Designing a minibinder against a Bifidobacterium transcriptional regulator

Target, a Bifidobacterium transcriptional regulator (possibly a single domain): MSTDEVTAIATRSGAWWAVEVPQRPDLFTQVRRLSQVEPMVHDAARTLGQPVDAVHVTIRLATTEDDNMVERLYKARDEAKTAQNKASALTRQTITKLRGQGLKLADIAQIVGLTTQRVSELQRS

Starting minibinder: SLIERIVDQILEKVAQSPDLDPFEAAREAAREAYEENKDELKRIKNYLDIIREVKERLEKKNGGKLNPFDIAVLNKLSYLFKLLQQ

Predicted complex (target, then binder):
Amino acid sequence: MSTDEVTAIATRSGAWWAVEVPQRPDLFTQVRRLSQVEPMVHDAARTLGQPVDAVHVTIRLATTEDDNMVERLYKARDEAKTAQNKASALTRQTITKLRGQGLKLADIAQIVGLTTQRVSELQRS
Amino acid sequence: SLIERIVDQILEKVAQSPDLDPFEAAREAAREAYEENKDELKRIKNYLDIIREVKERLEKKNGGKLNPFDIAVLNKLSYLFKLLQQ
């Protein structure tokens, strides 16, 4: 990992993002859109004569409450993804076990709440 | 202190330029405060300490946060101090 990788902290301030870089205490810029943070940090570092290899953007909204709300959103999304992955794994395991018991695909589909075509597809993958 | 004087000068110069674009006013005020204090600034070996102190005072005056105009000031001062160190 390069020692010239930096974190750009983009803090919402009015209609702008105020950008600071803790590893470079003299590096400041402001941008209208988050997509501009990385290129503007590269440009500022180059202007100061000390280019950086990579910029990792950390976002701070106007308030801690807003930051917490976004964190809750991502946590909820991660939990939903994990639950969906578990359900998919259990569905495949259930299909496999019931086929091993001699159940017909159409009956398995009714039991697991899928179409016969979908059960057949999951069995082949 | 030198840093308190510089920050006060910057804020006063911005207030005296209400017709300028706020970012231009911020950058010009930074340049002017730098020029007025250049002789004292030349004697300081670690300009990063100056930048940190300016940053802290601007944050304090703005309720603990840097606004975009504060960022423009700090950007301009950092560039000017880099030139001074050459």
């Amino acid at each position: 990992m390069s020692t010239d990788e930096v974190t750009a902290i983009a803090t919402r301030s009015g209609a702008w993002w105020a950008v600071e870089v803790p590893q470079r205490p003299d590096l400041f810029t402001q941008v209208r859109r988050l997509s501009q943070v990385e290129p503007m940090v590269h440009d500022a570092a180059r202007t100061l004569g000390q280019p950086v290899d990579a910029v990792h953007v950390t976002i701070r909204l106007a308030t801690t409450e807003d930051d917490n709300m976004v964190e809750r959103l991502y946590k909820a999304r991660d939990e939903a993804k994990t639950a969906q992955n578990k359900a998919s794994a259990l569905t495949r395991q259930t299909i496999t076990k019931l086929r091993g018991q001699g159940l017909k695909l159409a009956d398995i589909a009714q039991i697991v709440g899928l179409t016969t075509q979908r059960v057949s597809e999951l069995q082949r993958s | 202190s030198l840093i308190e004087r510089i920050v006060d000068q910057i804020l006063e110069k911005v207030a005296q330029s209400p017709d300028l674009d706020p970012f231009e006013a911020a950058r010009e005020a930074a340049r002017e405060a730098y020029e007025e204090n250049k002789d004292e600034l030349k004697r300081i070996k670690n300009y990063l300490d100056i930048i940190r102190e300016v940053k802290e005072r601007l944050e304090k005056k703005n309720g603990g946060k840097l606004n975009p105009f504060d960022i423009a000031v700090l950007n301009k001062l950092s560039y000017l101090f880099k030139l001074l160190q050459q």

All structures and outcomes here are computed predictions, assessed at the binding interface rather than measured.

Problem. How does binding shift, if at all, with the Y79E variant of the starting design?

Solution. Predicted binding shifts downward, so the parent stays. Binder Y79, in helix 4, rests against target T47, whereas glutamate finds no lasting partner, and binder L66 also leaves target E20. A short, charged side chain probably cannot replace the ring's broad surface.

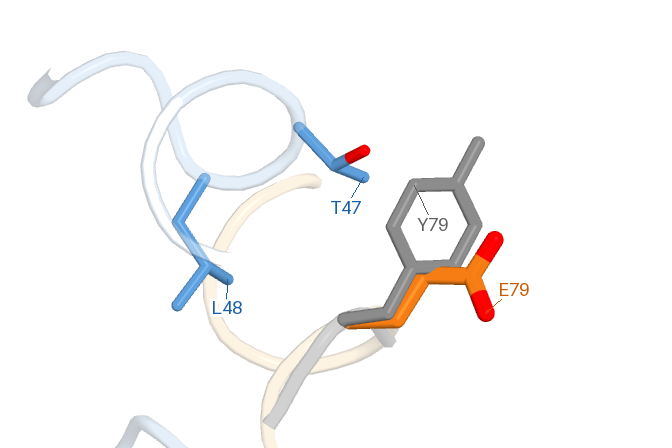
Y79E near target T47 and L48, with the old side chain gray, the new one orange and target residues blue. The close-ups each come from a single predicted structure, whose polar contacts are dashed; the text goes by what most predictions agree on, which may be fewer bonds.

Problem. Is L74V a favourable change for binding?

Solution. No, it is predicted to be highly unfavourable. Binder L74, in helix 4, lies against target F28, and the variant has no reliable placement. Valine is shorter and less suited to helices, so it may fail to reach or support this hydrophobic contact.

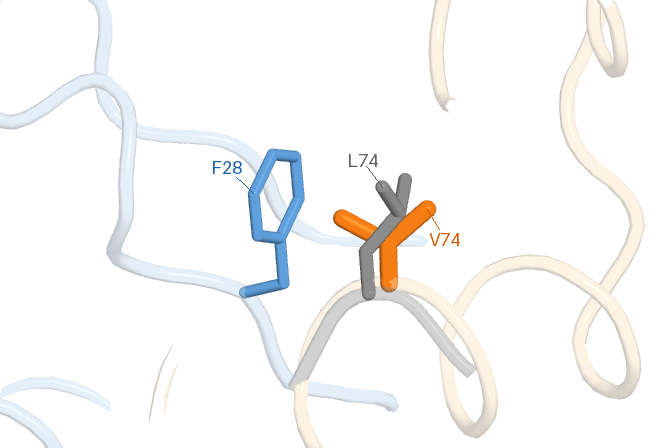
L74V laid onto the parent's pose, beside target F28.

Problem. Predict the consequence of L66M+P68K for target engagement.

Solution. Engagement is predicted to be far weaker, with no dependable pose. In the parent, loop residue L66 touches target E20, and P68 in helix 4 meets target S13 and W16. A long, charged lysine may fit poorly there, but either mutation could be responsible.

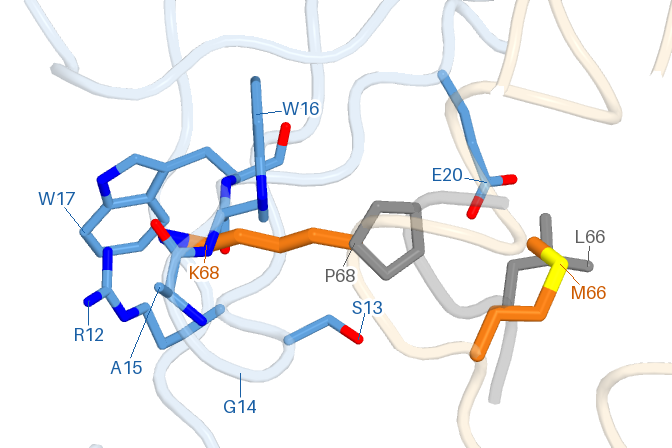
L66M+P68K laid onto the parent's pose, near target S13, W16 and E20.

Problem. Which way, if any, does K55E+K65L move binding?

Solution. Predicted binding moves sharply downward, and docking becomes uncertain. Binder K55, in helix 3, forms a salt bridge with target E20 and leans on F28, while loop residue K65 hydrogen-bonds to the target's A62 backbone. Glutamate would repel E20, and leucine's side chain cannot donate a hydrogen bond. Either could matter.

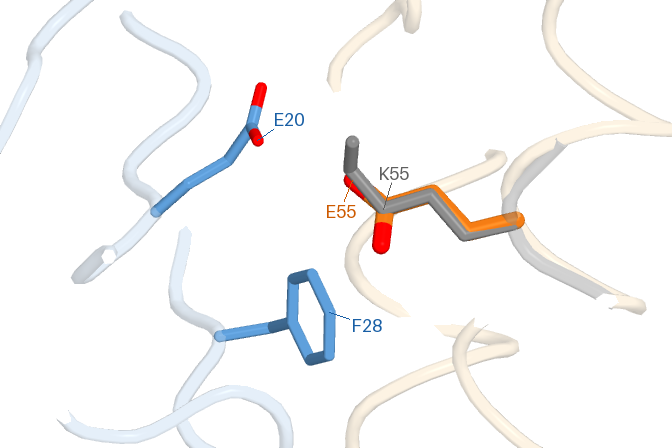
K55E laid onto the parent's pose, beside target E20 and F28.

Problem. Could you say whether F23R+I51L is favourable?

Solution. The prediction is strongly unfavourable, with no trustworthy pose. Binder F23, in helix 2, covers target W16 and Q30, and I51, in helix 3, touches target F28. Trading an aromatic ring for a charge is the more drastic change, though this variant cannot separate the two.

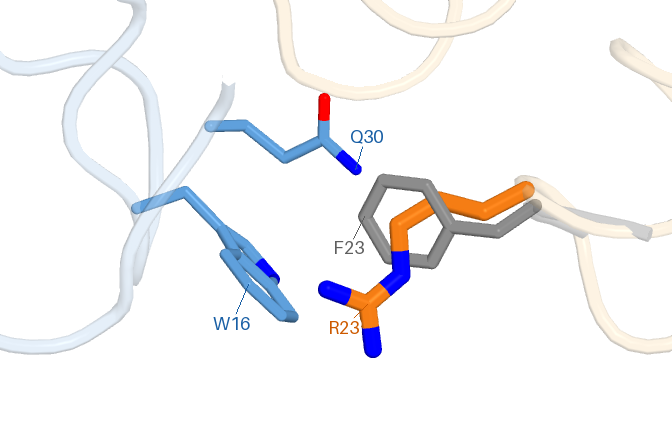
F23R laid onto the parent's pose, beside target W16 and Q30.

Problem. What should K82H do to engagement?

Solution. Engagement is predicted to strengthen, and this variant becomes the parent. Binder K82, in helix 4, lies against target L48. Histidine keeps that contact and adds a hydrogen bond to the same residue's backbone, which plausibly outweighs binder L66 slipping off target E20.

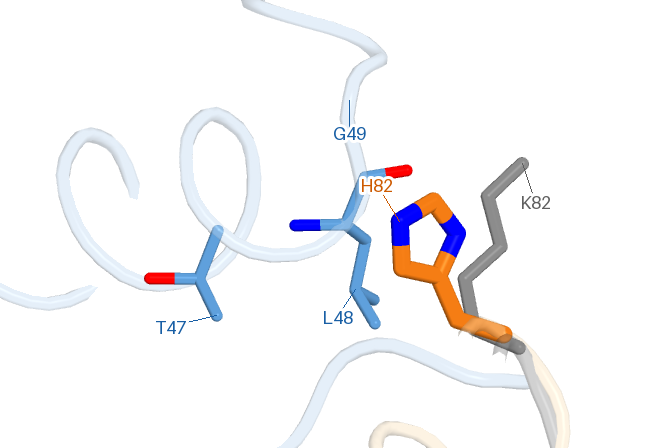
K82H beside target T47, L48 and G49.

Problem. How does binding shift with I51L+P68A?

Solution. Predicted binding hardly shifts, and neither mutation is kept. Binder position 51 moves from target F28 to D26. A68 retains target W16 and exchanges packing against S13 for a hydrogen bond from its own backbone. Binder R52 loses target P25, and I71 loses target Q30. Gains and losses may cancel, and leucine's tolerance here points suspicion at F23R earlier.

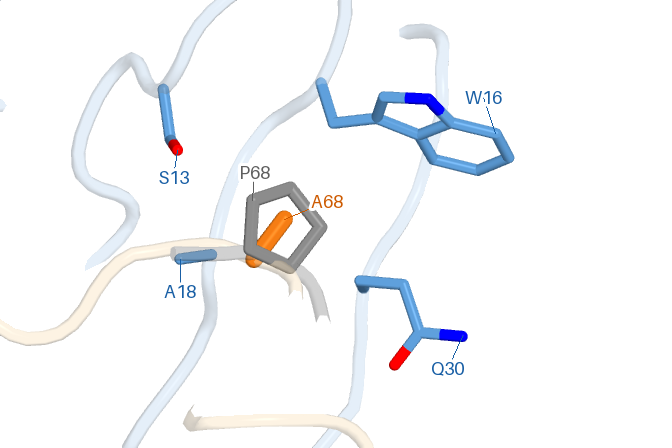
P68A near target S13, W16, A18 and Q30.

Problem. Is N67S favourable, harmful or neither?

Solution. It is predicted to be neutral and is not kept. This binder loop position only grazes target S13 with either small polar residue, so little seems to be at stake.

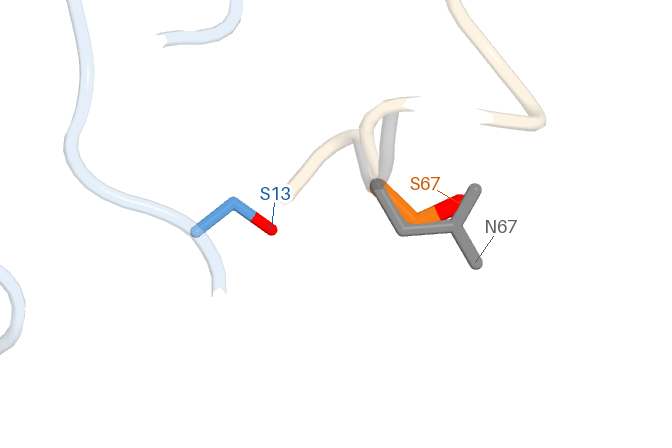
N67S beside target S13.

Problem. Predict the effect of P68G on engagement.

Solution. Engagement is expected to weaken. Where proline sits against target S13 and W16, glycine merely brushes S13 and Q30, and binder R52 loses target P25. Proline and alanine both keep W16, which suggests that some side chain is needed. Glycine may also loosen helix 4.

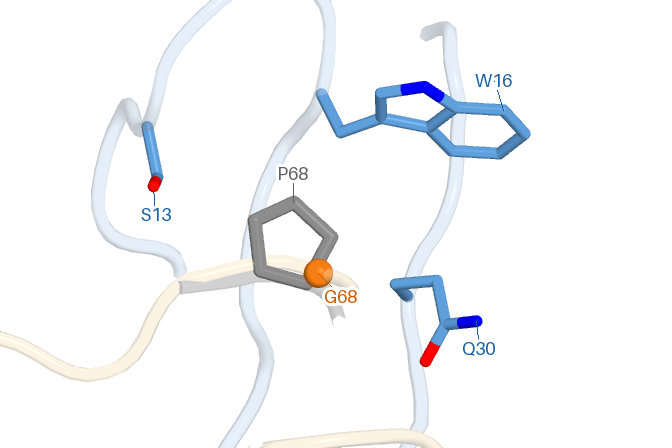
P68G near target S13, W16 and Q30.

Problem. Does binding shift with L48I+N67H?

Solution. It shifts downward in the prediction. In helix 3, binder I48 keeps leucine's contact with target D26 and adds P25, while H67 skims target S13 as asparagine does. The contacts do not explain the decline.

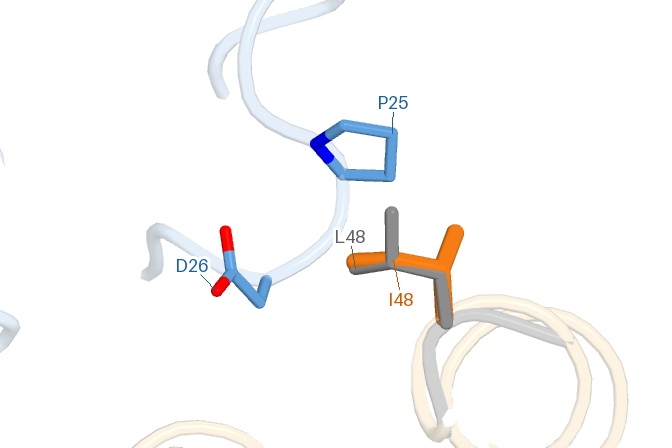
L48I beside target P25 and D26.

Problem. Would you call H82D favourable?

Solution. No, it is predicted to be very unfavourable, and no convincing pose emerges. Histidine packs against target L48 and bonds to its backbone. Aspartate is shorter than both histidine and lysine, normally cannot donate a hydrogen bond, and may bring unwelcome negative charge toward target D26.

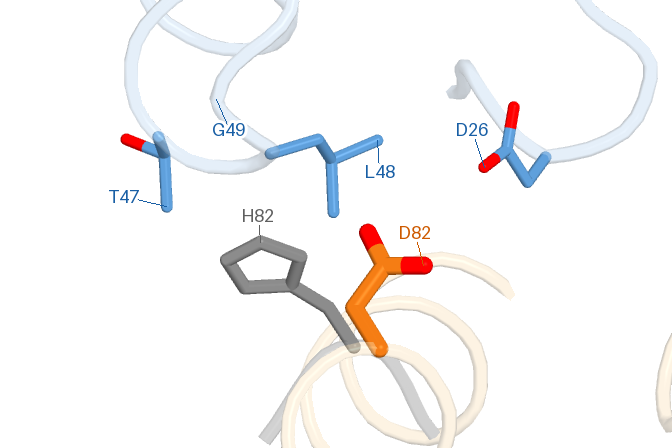
H82D laid onto the parent's pose, near target D26, T47, L48 and G49.

Problem. What follows for engagement from L48A?

Solution. Predicted engagement is much weaker. Binder L48 rests on target D26, but alanine makes no persistent contact, and binder R52 comes away from target P25. Leucine's reach probably helps seat helix 3 against this target loop.

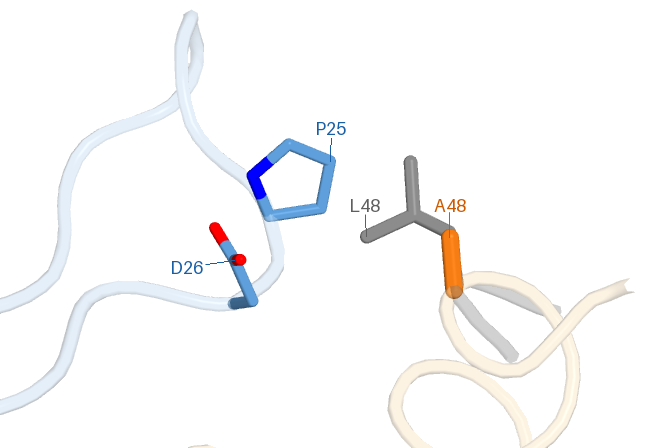
L48A beside target P25 and D26.

Problem. Where does F23L+R52F take binding?

Solution. Predicted binding falls steeply. Binder L23 keeps target W16 but loses Q30, while F52, in helix 3, touches target P25 as arginine does. Binder P68 loses target S13, although L66 regains target E20. Both variants lacking F23 fare badly, hinting that its ring matters, but each carries another mutation.

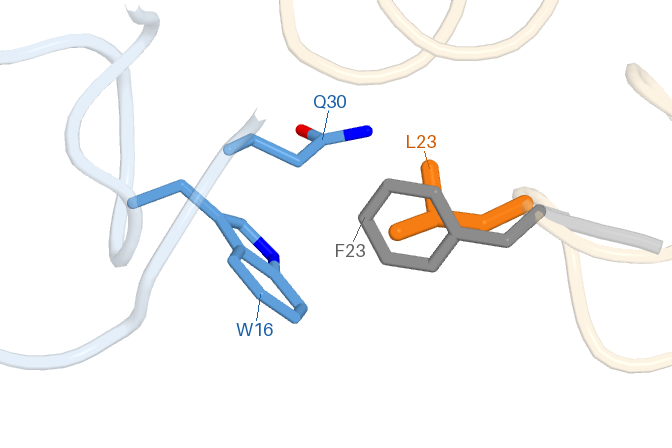
F23L beside target W16 and Q30.

Problem. Is E59K+I71A a favourable change?

Solution. Yes, it is predicted to be favourable, and it becomes the parent. In helix 3, binder E59 sits near the like charge of target E20, whereas K59 forms a salt bridge with it. In helix 4, I71 packs against target A18, F28, T29 and Q30, which alanine only grazes. Binder L66 now settles on target A18, E20 and F28, perhaps using the freed space. Charge pairing and repacking are both plausible causes, and neither mutation is tested alone.

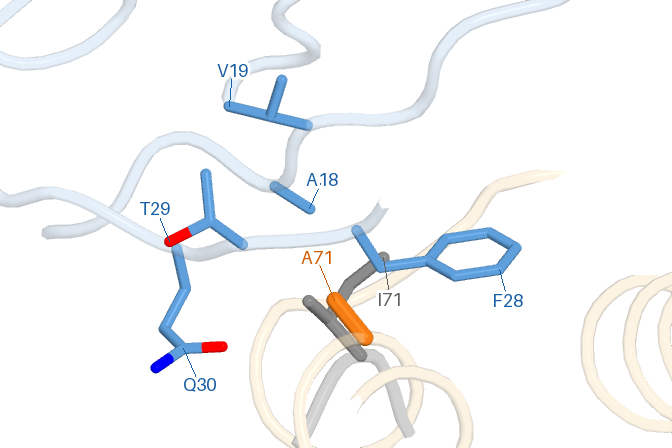
I71A near target A18, V19, F28, T29 and Q30.

Problem. Predict the consequence of P68A in this parent.

Solution. Probably no change in predicted engagement, so proline stays. P68 now touches target W16, A18 and Q30. Alanine keeps only W16 of these, but has a backbone NH, which proline lacks, and bonds through its backbone to target S13. The trade appears even.

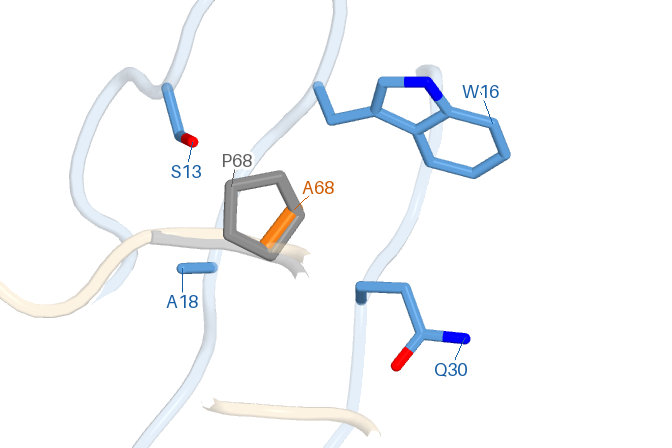
P68A near target S13, W16, A18 and Q30.

Problem. How does binding respond to I3M+N75Q?

Solution. Predicted binding holds level, and the parent stays. Binder position 3, in helix 1, has no regular target contact either way. In helix 4, Q75 preserves asparagine's packing and hydrogen bond to the backbone of target F28, and adds a bond to target Q30. An extra hydrogen bond need not bring a net gain.

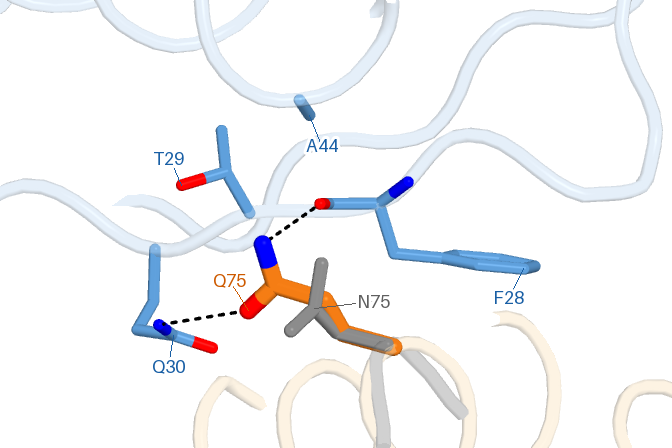
N75Q near target F28, T29, Q30 and A44.

Problem. Does E24D+P68A help or harm binding?

Solution. Neither, by prediction, and the pair is not kept. Binder position 24, in helix 2, has no stable target contact with either acid. A68 again keeps target W16 and trades A18 and Q30 for a backbone bond to S13.

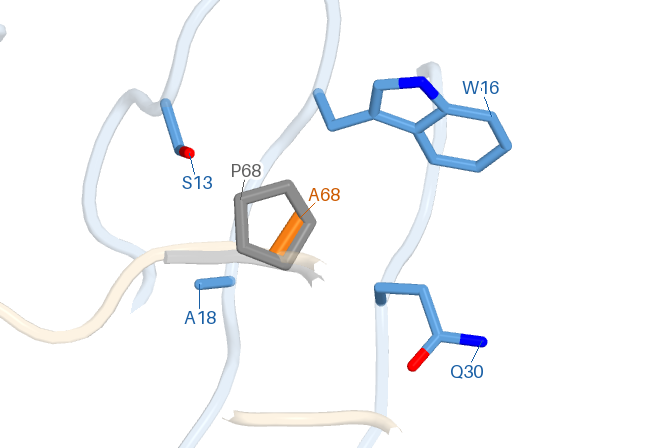
P68A near target S13, W16, A18 and Q30.

The best design overall carries E59K+I71A+K82H. It is predicted to bind far better than the start, with a confidently modelled interface.

Final minibinder: SLIERIVDQILEKVAQSPDLDPFEAAREAAREAYEENKDELKRIKNYLDIIREVKERLKKKNGGKLNPFDAAVLNKLSYLFHLLQQ

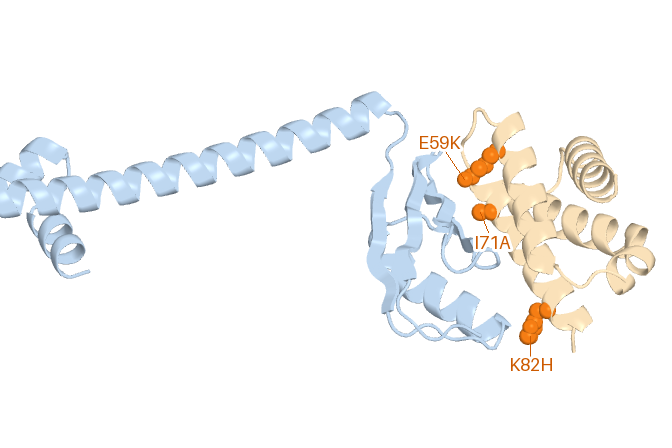
The final complex, with the target pale blue, the binder pale orange and side chains that differ from the start as orange spheres.

What does this target want? The predictions favour hydrophobic cover for target F28, supplied by binder I51, L66 and above all L74, with a small residue at 71 accepted alongside E59K. They favour positive charge facing target E20, from binder K55 and K59. Target W16 is best served by proline or alanine at binder position 68 and, less certainly, phenylalanine at 23.

The modelled binder also bonds to the target's backbone: K65 to A62, an amide side chain at 75 to F28, S78 to D26, and H82 to L48. Leucine at binder position 48 suits target D26, and tyrosine at 79 suits target T47.

The predictions argue against shortening binder L48 or L74, placing glycine at 68, and putting acids at 79 or 82. Acids facing target E20 also look unwise, though that evidence comes only from paired mutations.